The starting design is a nanobody of 116 residues, modelled against the beta strands and adjoining loops of the CRISPR-associated endoribonuclease Cas2 from Peptoniphilus. All structures and binding effects described here are inferred by computation, not observed in experiments.

Target sequence: MQKDFLIKAKEDIFYEEKHLILIIYDIVDNKRRNKFFKLLSGYMISVQKSCFESHLTESEFEKLAYRIPFYIDKEEDNVRCYKLSAHGKVYNFGSEKNDAIEDIVIF

Starting nanobody: QVQLQESGGGLVQAGGSLRLSCVASGRTDGNYLTVWFRQAPGKERKFVAAILGSRLYYAESVKGRFTISRDNAKNTVHLQMNSLKPEDTAVYYCHSVHVRTLRAYWGKGTQVTVSS

This is the structural model for those sequences.
């Protein structure tokens, strides 16, 4: 019988790595925007109008990212999350076509 | 409409320096978040540095070696890269987003190669 539970307990105490998260958004409806502002305020700090910053663990960011689609109208709203860790990820929620300028940006 | 053009890449020996520029043209009024990403062949794109107003952000792997800055008069964001290492070899992409409208733009990328 292995004595792995003590080793597992040490690993479970291991702190989670934090990521720099920047969220910017354009939410059309005032009531939805106010609710979204309150959602983000539970995780992040407003740094300017419609812009939030925080250092979040992977778990915290995943919880927030899961909730975002429930606070927006995917046809007219847009939320852009920048997960700025070593692997720099960009997450878009809502109407991506409203913000696309295809002729200007080439990947 | 905004167009982004990167420049300043090239071949440099380890320990050397390069200065990347991202020049924005077109309608460039307003506040922008500008981010430098890099991507080595076969690897995921990685965050390097970002600037939003007076706020500067750096990946841990580049802190102390790279400096991001903005020249508003020239609509240009710079990435000064010092003490370059072979692991800094990648295509460097400029990404800019208008914080109010969320219109987003990408440059075509500029190659940085650091040799031993």
């Amino acid at each position: 019988m292995q004595k792995d539970f003590l080793i597992k307990a040490k690993e479970d105490i291991f702190y989670e790595e934090k990521h720099l998260i920047l969220i910017i958004y354009d939410i059309v409806d005032n009531k939805r925007r106010n609710k979204f502002f309150k959602l983000l305020s539970g995780y992040m700090i407003s740094v300017q109008k419609s812009c939030f910053e925080s250092h979040l663990t992977e778990s915290e960011f995943e919880k927030l990212a899961y909730r975002i689609p429930f606070y927006i109208d995917k046809e007219e709203d847009n939320v852009r999350c920048y997960k700025l860790s070593a692997h720099g990820k960009v997450y878009n929620f809502g109407s991506e076509k409203n913000d696309a300028i295809e002729d200007i940006v080439i990947f | 409409q905004v167009q982004l053009q990167e420049s300043g890449g090239g071949l440099v020996q380890a320990g050397g320096s390069l200065r990347l520029s991202c020049v924005a043209s077109g309608r460039t009024d307003g506040n922008y978040l500008t981010v430098w990403f890099r991507q080595a062949p076969g690897k995921e794109r990685k965050f390097v540095a970002a600037i939003l107003g007076s706020r500067l952000y750096y990946a841990e792997s580049v802190k102390g070696r790279f400096t991001i800055s903005r020249d508003n008069a020239k609509n240009t964001v710079h990435l000064q890269m010092n003490s370059l290492k072979p692991e800094d070899t990648a295509v460097y992409y400029c990404h800019s987003v208008h914080v109010r409208t969320l219109r987003a733009y990408w440059g075509k990328g500029t190659q940085v190669t650091v040799s031993s």

Residues are numbered sequentially along each chain, not by an antibody scheme. The binder's L33, Y57, H95, V97 and L102 cover a largely nonpolar surface that includes target L20, L22, I24 and Y82. Binder R55 forms a salt bridge with target E53, while framework residues F37 and F47 rest on target L84. Every edit is to the binder, and each variant is compared with the working design, the best so far.

The first variant combines L102->K with Y105->R in CDR3. L102 lies against target I24, Y25, D26, N78, V79 and R80, while Y105 has no steady partner. With these edits, the binder is expected to bind less tightly. K102 keeps a backbone hydrogen bond to target R80 and adds a bond to the Y25 backbone, and R105 pairs with target D99. However, packing on target N78, V79 and R80 disappears, as does binder V99's contact with target C51. These losses probably outweigh the polar gains.

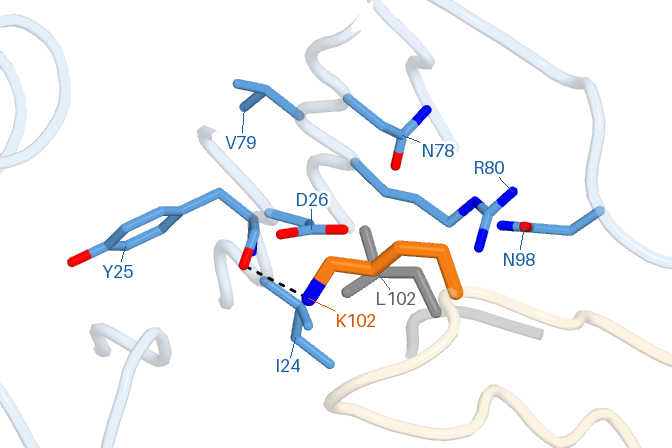
L102->K near target I24, Y25, D26 and R80, with the old side chain gray, the new one orange and target residues blue. Dashes in these pictures mark polar contacts in a single prediction; the description keeps to bonds found in a majority of the models.

H95->A shortens a side chain that packs against and hydrogen-bonds to target Y82, and V99->G removes one that meets target C51. For this pair, the model expects binding to fall sharply. No reliable pose emerges, so the reason is conjecture: both edits take away contact surface, and glycine may also loosen CDR3.

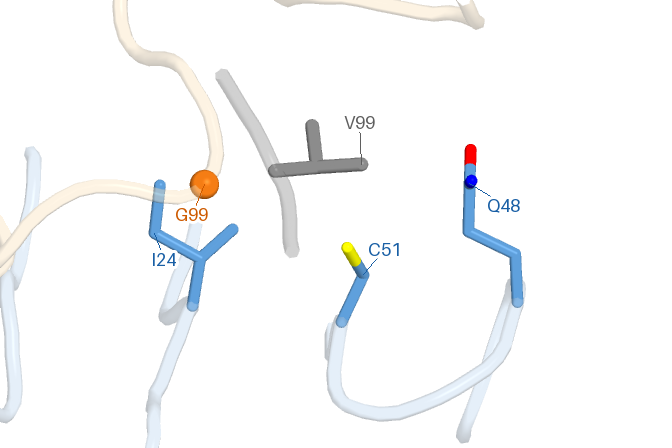
V99->G laid onto the working design's pose, near target I24, Q48 and C51.

L33->I alters a CDR1 residue seated on target L22 and Y82, while R103->I replaces a CDR3 residue that grazes target D99. Assessed for binding, this variant is predicted to be far weaker than the working design. Its placement is uncertain. Branching nearer the backbone may fit poorly at position 33, though the lost charge at 103 could also matter.

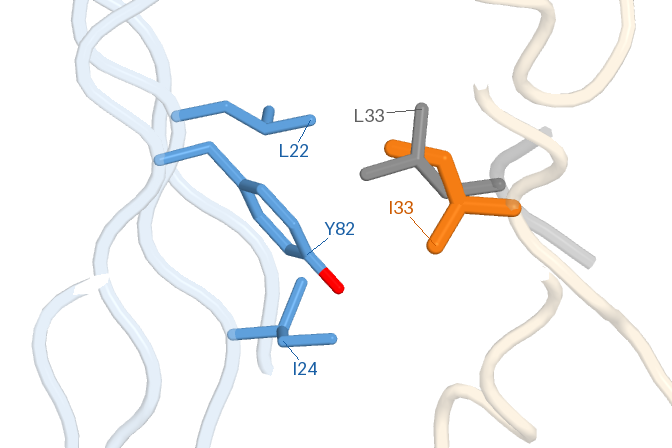
L33->I beside target L22, I24 and Y82.

V99->I enlarges the residue touching target C51, and Y105->K puts a charge at an unengaged position. With both edits, the binder is expected to bind about as tightly as before. I99 rests on target I24 instead, and K105 forms a salt bridge with target D99, but binder F37 loses its contact with target L84. Gains and losses seem to cancel, and neither edit is kept.

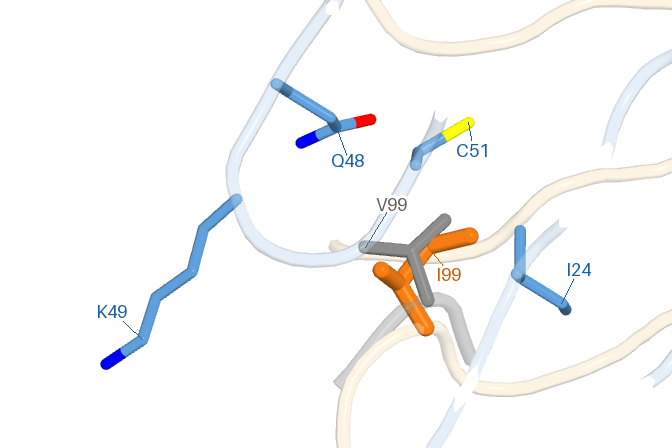
V99->I among target I24, Q48, K49 and C51.

L102->N makes the leucine spanning target I24 and R80 polar, and A104->K lengthens a residue that only brushes target R80 and D99. The model expects a steep fall in binding and cannot place the variant with confidence. Asparagine plausibly gives up nonpolar packing, while lysine may be repelled by target R80.

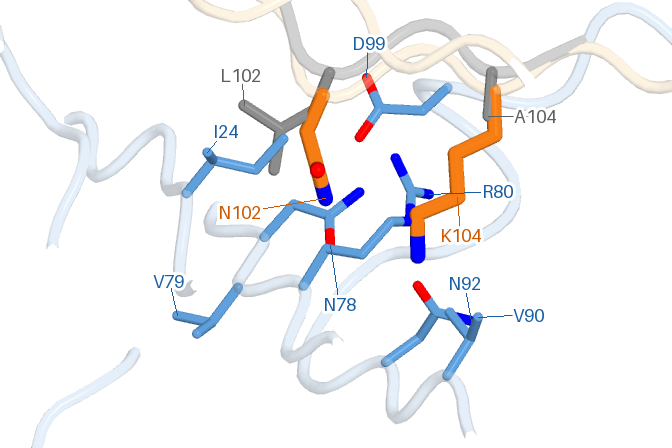
L102->N and A104->K superposed on the working design's pose, with target I24, N78, R80 and D99.

In CDR2, Y57 lies on target L20, L22 and E53 and hydrogen-bonds to the last. Y57->F removes its hydroxyl, while A104->S adds one near target R80. This variant is predicted to bind much less strongly than the working design. Its contacts are unresolved. Losing the bond to target E53 is a plausible cause, although the edits are not tested separately.

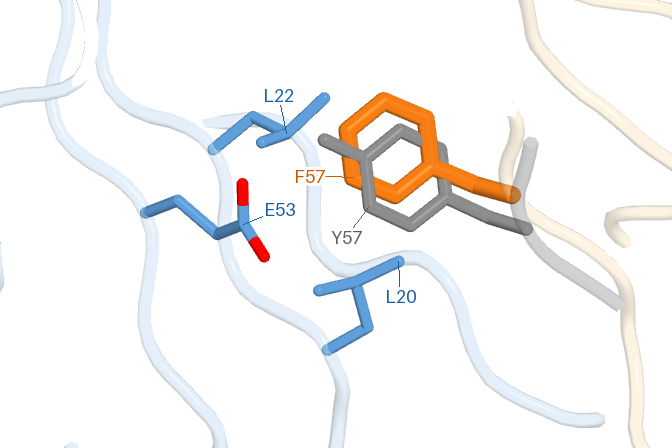
Y57->F beside target L20, L22 and E53.

V35->Y enlarges a CDR1 residue in slight contact with target L84, and Y57->E replaces the ring lying on target L20, L22 and E53. With these edits, the binder is expected to bind far less tightly. There is no dependable structure, but a carboxylate beside target E53 should be unfavorable, and Y35 may crowd the interface.

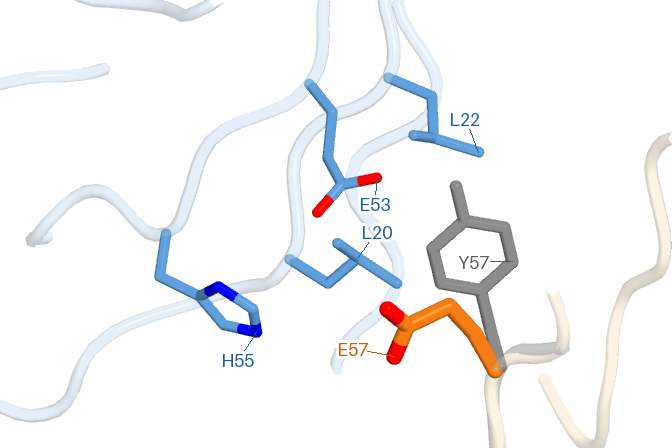
Y57->E overlaid on the working design's pose, near target L20, L22, E53 and H55.

H95->Y gives a larger ring to a partner of target Y82, and L102->T shortens the residue covering target I24 and V79. For this variant, the model expects binding to drop greatly, and it settles on no clear pose. Tyrosine may not reproduce histidine's hydrogen-bond geometry, and threonine offers less nonpolar surface than leucine.

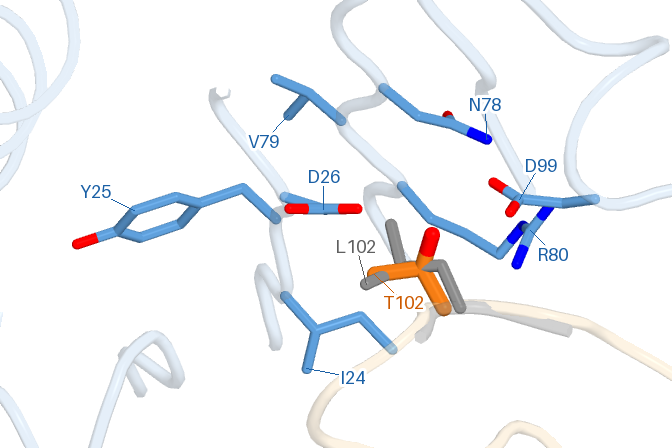
L102->T laid onto the working design's pose, with target I24, Y25, V79 and R80.

L33->W and Y57->R change two neighbors of target L22, the former also touching target Y82 and the latter L20 and E53. Predicted binding is far weaker than for the working design, with no trustworthy placement. Arginine could in principle pair with target E53, but may cover the leucines poorly, and tryptophan may be too bulky.

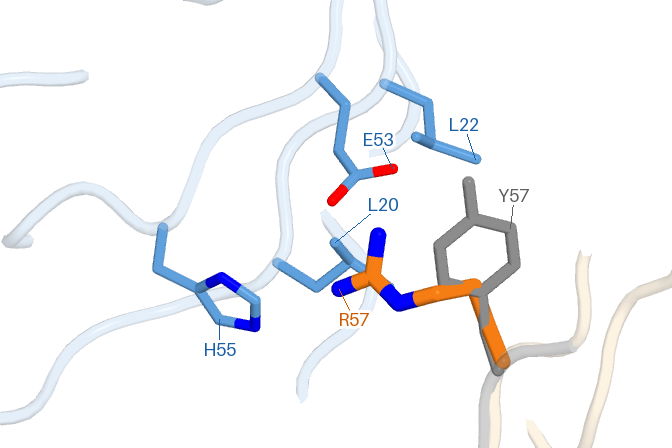
Y57->R superposed on the working design's pose, beside target L20, L22, E53 and H55.

L52->E charges a CDR2 residue resting on target Q48, and R100->F replaces a CDR3 residue just within reach of target D26. With this pair, the binder is expected to bind much less tightly. The geometry is uncertain, though the cost of stripping water from glutamate at a packed position is one possible reason.

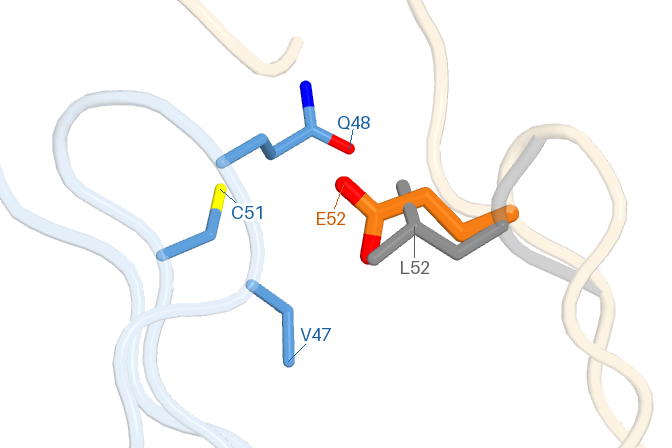
L52->E overlaid on the working design's pose, near target V47, Q48 and C51.

Y57->D puts a short acid in place of the tyrosine bonded to target E53, and Y105->F alters a residue without a stable contact. The model expects binding to fall a long way and offers no convincing pose. Like glutamate, aspartate probably repels target E53 while leaving target L20 and L22 uncovered.

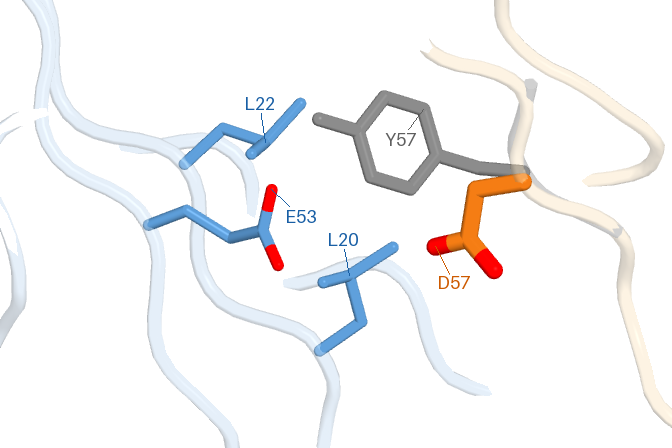
Y57->D laid onto the working design's pose, with target L20, L22 and E53.

V97->Y enlarges a CDR3 residue set against target I24 and Y82, and Y105->L again changes the unengaged tyrosine. In the computed comparison, the variant binds far less strongly than the working design. Its contacts cannot be assigned, but a rigid aromatic ring may exceed the space at position 97.

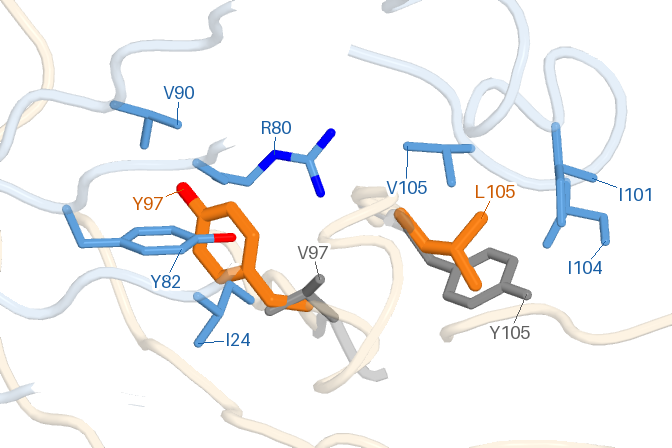
V97->Y and Y105->L superposed on the working design's pose, near target I24, R80, Y82 and I101.

R100->S and A104->S place serines at two lightly engaged positions, one by target D26 and the other by target R80 and D99. With these edits, the binder is expected to bind more tightly, and both enter the working design. S100 still only skims target D26, whereas S104 hydrogen-bonds to target R80. That bond is a plausible source of the gain, though removing the arginine may contribute. Since A104->S also accompanied Y57->F, the earlier loss now points more toward the phenylalanine.

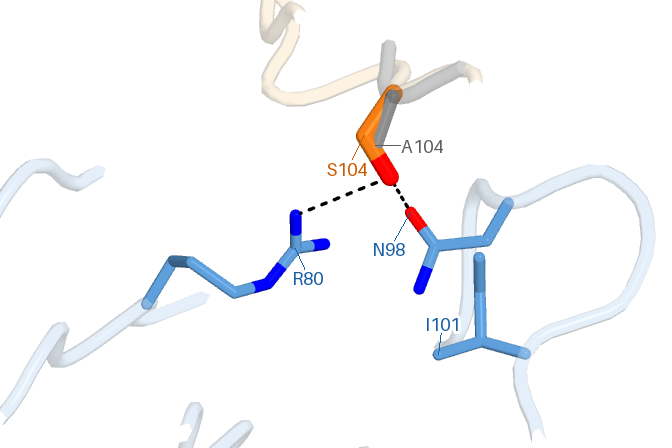
A104->S beside target R80, N98 and I101.

On this new background, V97->L adds a carbon against target I24 and Y82, and R103->Y replaces a residue now grazing target N98. For these edits, the model expects binding to rise, and both are carried forward. L97 retains its partners and also reaches target R80, while Y103 lies against target K97. Elsewhere, binder T101 gains a backbone hydrogen bond to target K97, and binder W106 meets target A100. Leucine seems to fill space without tyrosine's bulk, and Y103 may steady the target loop, but their contributions cannot be separated.

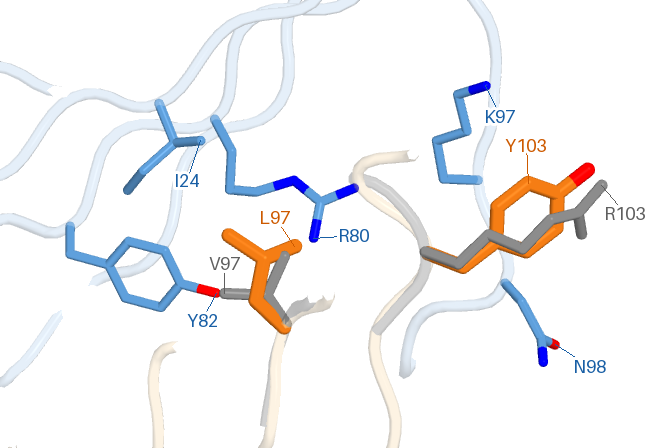
V97->L and R103->Y with target I24, R80, Y82, K97 and N98.

V99->T introduces a hydroxyl where valine now touches target I24 and C51, and S104->L removes the one bonded to target R80. The variant is predicted to bind much more weakly than the working design. T99 keeps the same neighbors, and L104 packs against target R80 and I104, with a backbone hydrogen bond to target N98. Yet the serine's bond is gone, binder T101 loses its bond to target K97, and binder L102 parts from target V79. The larger residue may displace CDR3, and threonine may suit its nonpolar surroundings poorly.

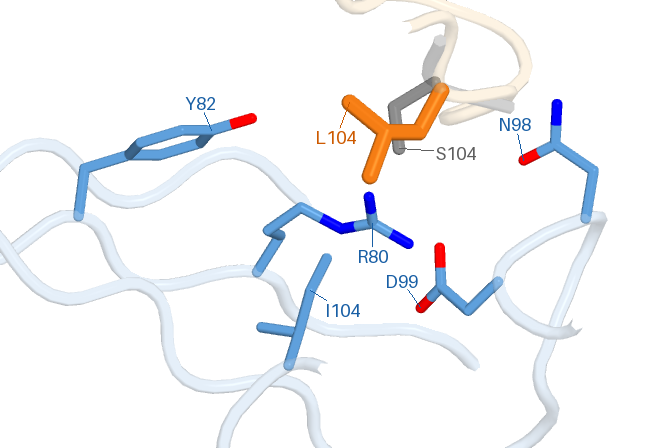
S104->L among target R80, Y82, N98, D99 and I104.

L97->T shortens the side chain touching target I24, R80 and Y82, while V99->I extends the one on target I24 and C51. With these edits, the binder is expected to bind far less tightly, and no firm pose is found. Because I99 was tolerated in an earlier pairing, suspicion falls mainly on the small, polar residue at 97.

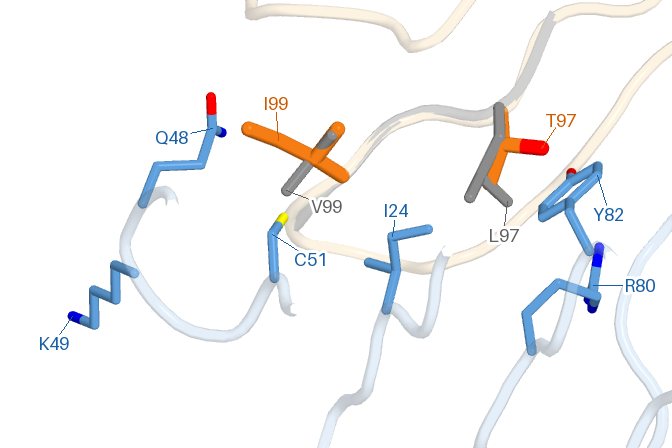
L97->T and V99->I overlaid on the working design's pose, near target I24, C51, R80 and Y82.

L52->P replaces the leucine on target Q48, and S104->G deletes the side chain bonded to target R80. For this pair, the model expects binding to fall steeply, leaving the arrangement of the complex in doubt. Proline may distort CDR2, while glycine forfeits a hydrogen bond and may make CDR3 more mobile.

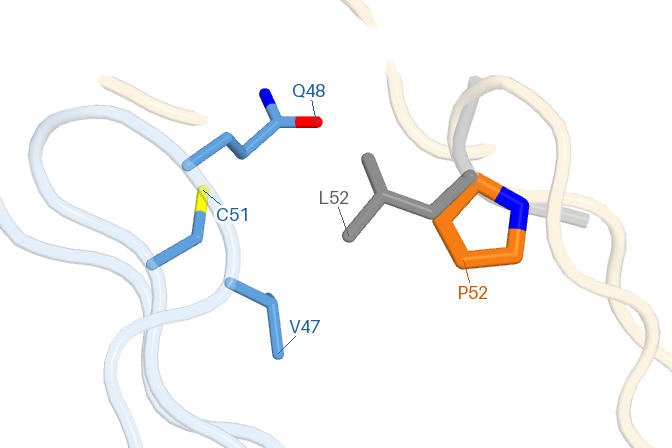
L52->P laid onto the working design's pose, beside target V47, Q48 and C51.

The best design overall carries V97->L, R100->S, R103->Y and A104->S. It is predicted to bind far better than the starting nanobody, and its interface is modelled with moderate confidence.

Final nanobody: QVQLQESGGGLVQAGGSLRLSCVASGRTDGNYLTVWFRQAPGKERKFVAAILGSRLYYAESVKGRFTISRDNAKNTVHLQMNSLKPEDTAVYYCHSLHVSTLYSYWGKGTQVTVSS

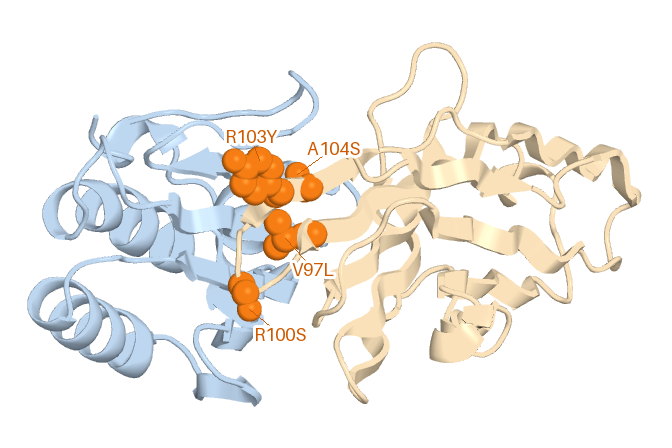
The whole final complex, with the target pale blue, the binder pale orange and the side chains that differ from the start as orange spheres.

For this target, the predictions favor medium-sized nonpolar side chains across the strands: binder L33 on target L22 and Y82, L52 on target Q48, and L97, V99 and L102 around target I24, supported by framework F37 and F47 on target L84. They favor polar groups with a specific partner, namely binder Y57 and R55 with target E53, H95 with target Y82, and a small serine at 104 with target R80. At the edge, they favor a design with a serine at 100 and an aromatic residue at 103 against target K97.

Because the edits come in pairs, the preferences at single positions remain inferences. The predictions argue against replacing binder Y57 or H95, putting polar or charged side chains at 52, 97 or 102, forcing large rings into 33, 35 or 97, enlarging 104, or introducing glycine or proline at loop contacts. Variants with a salt bridge from position 105 to target D99 show no net predicted gain, so the favored course is to preserve the existing packing and extend it in small steps.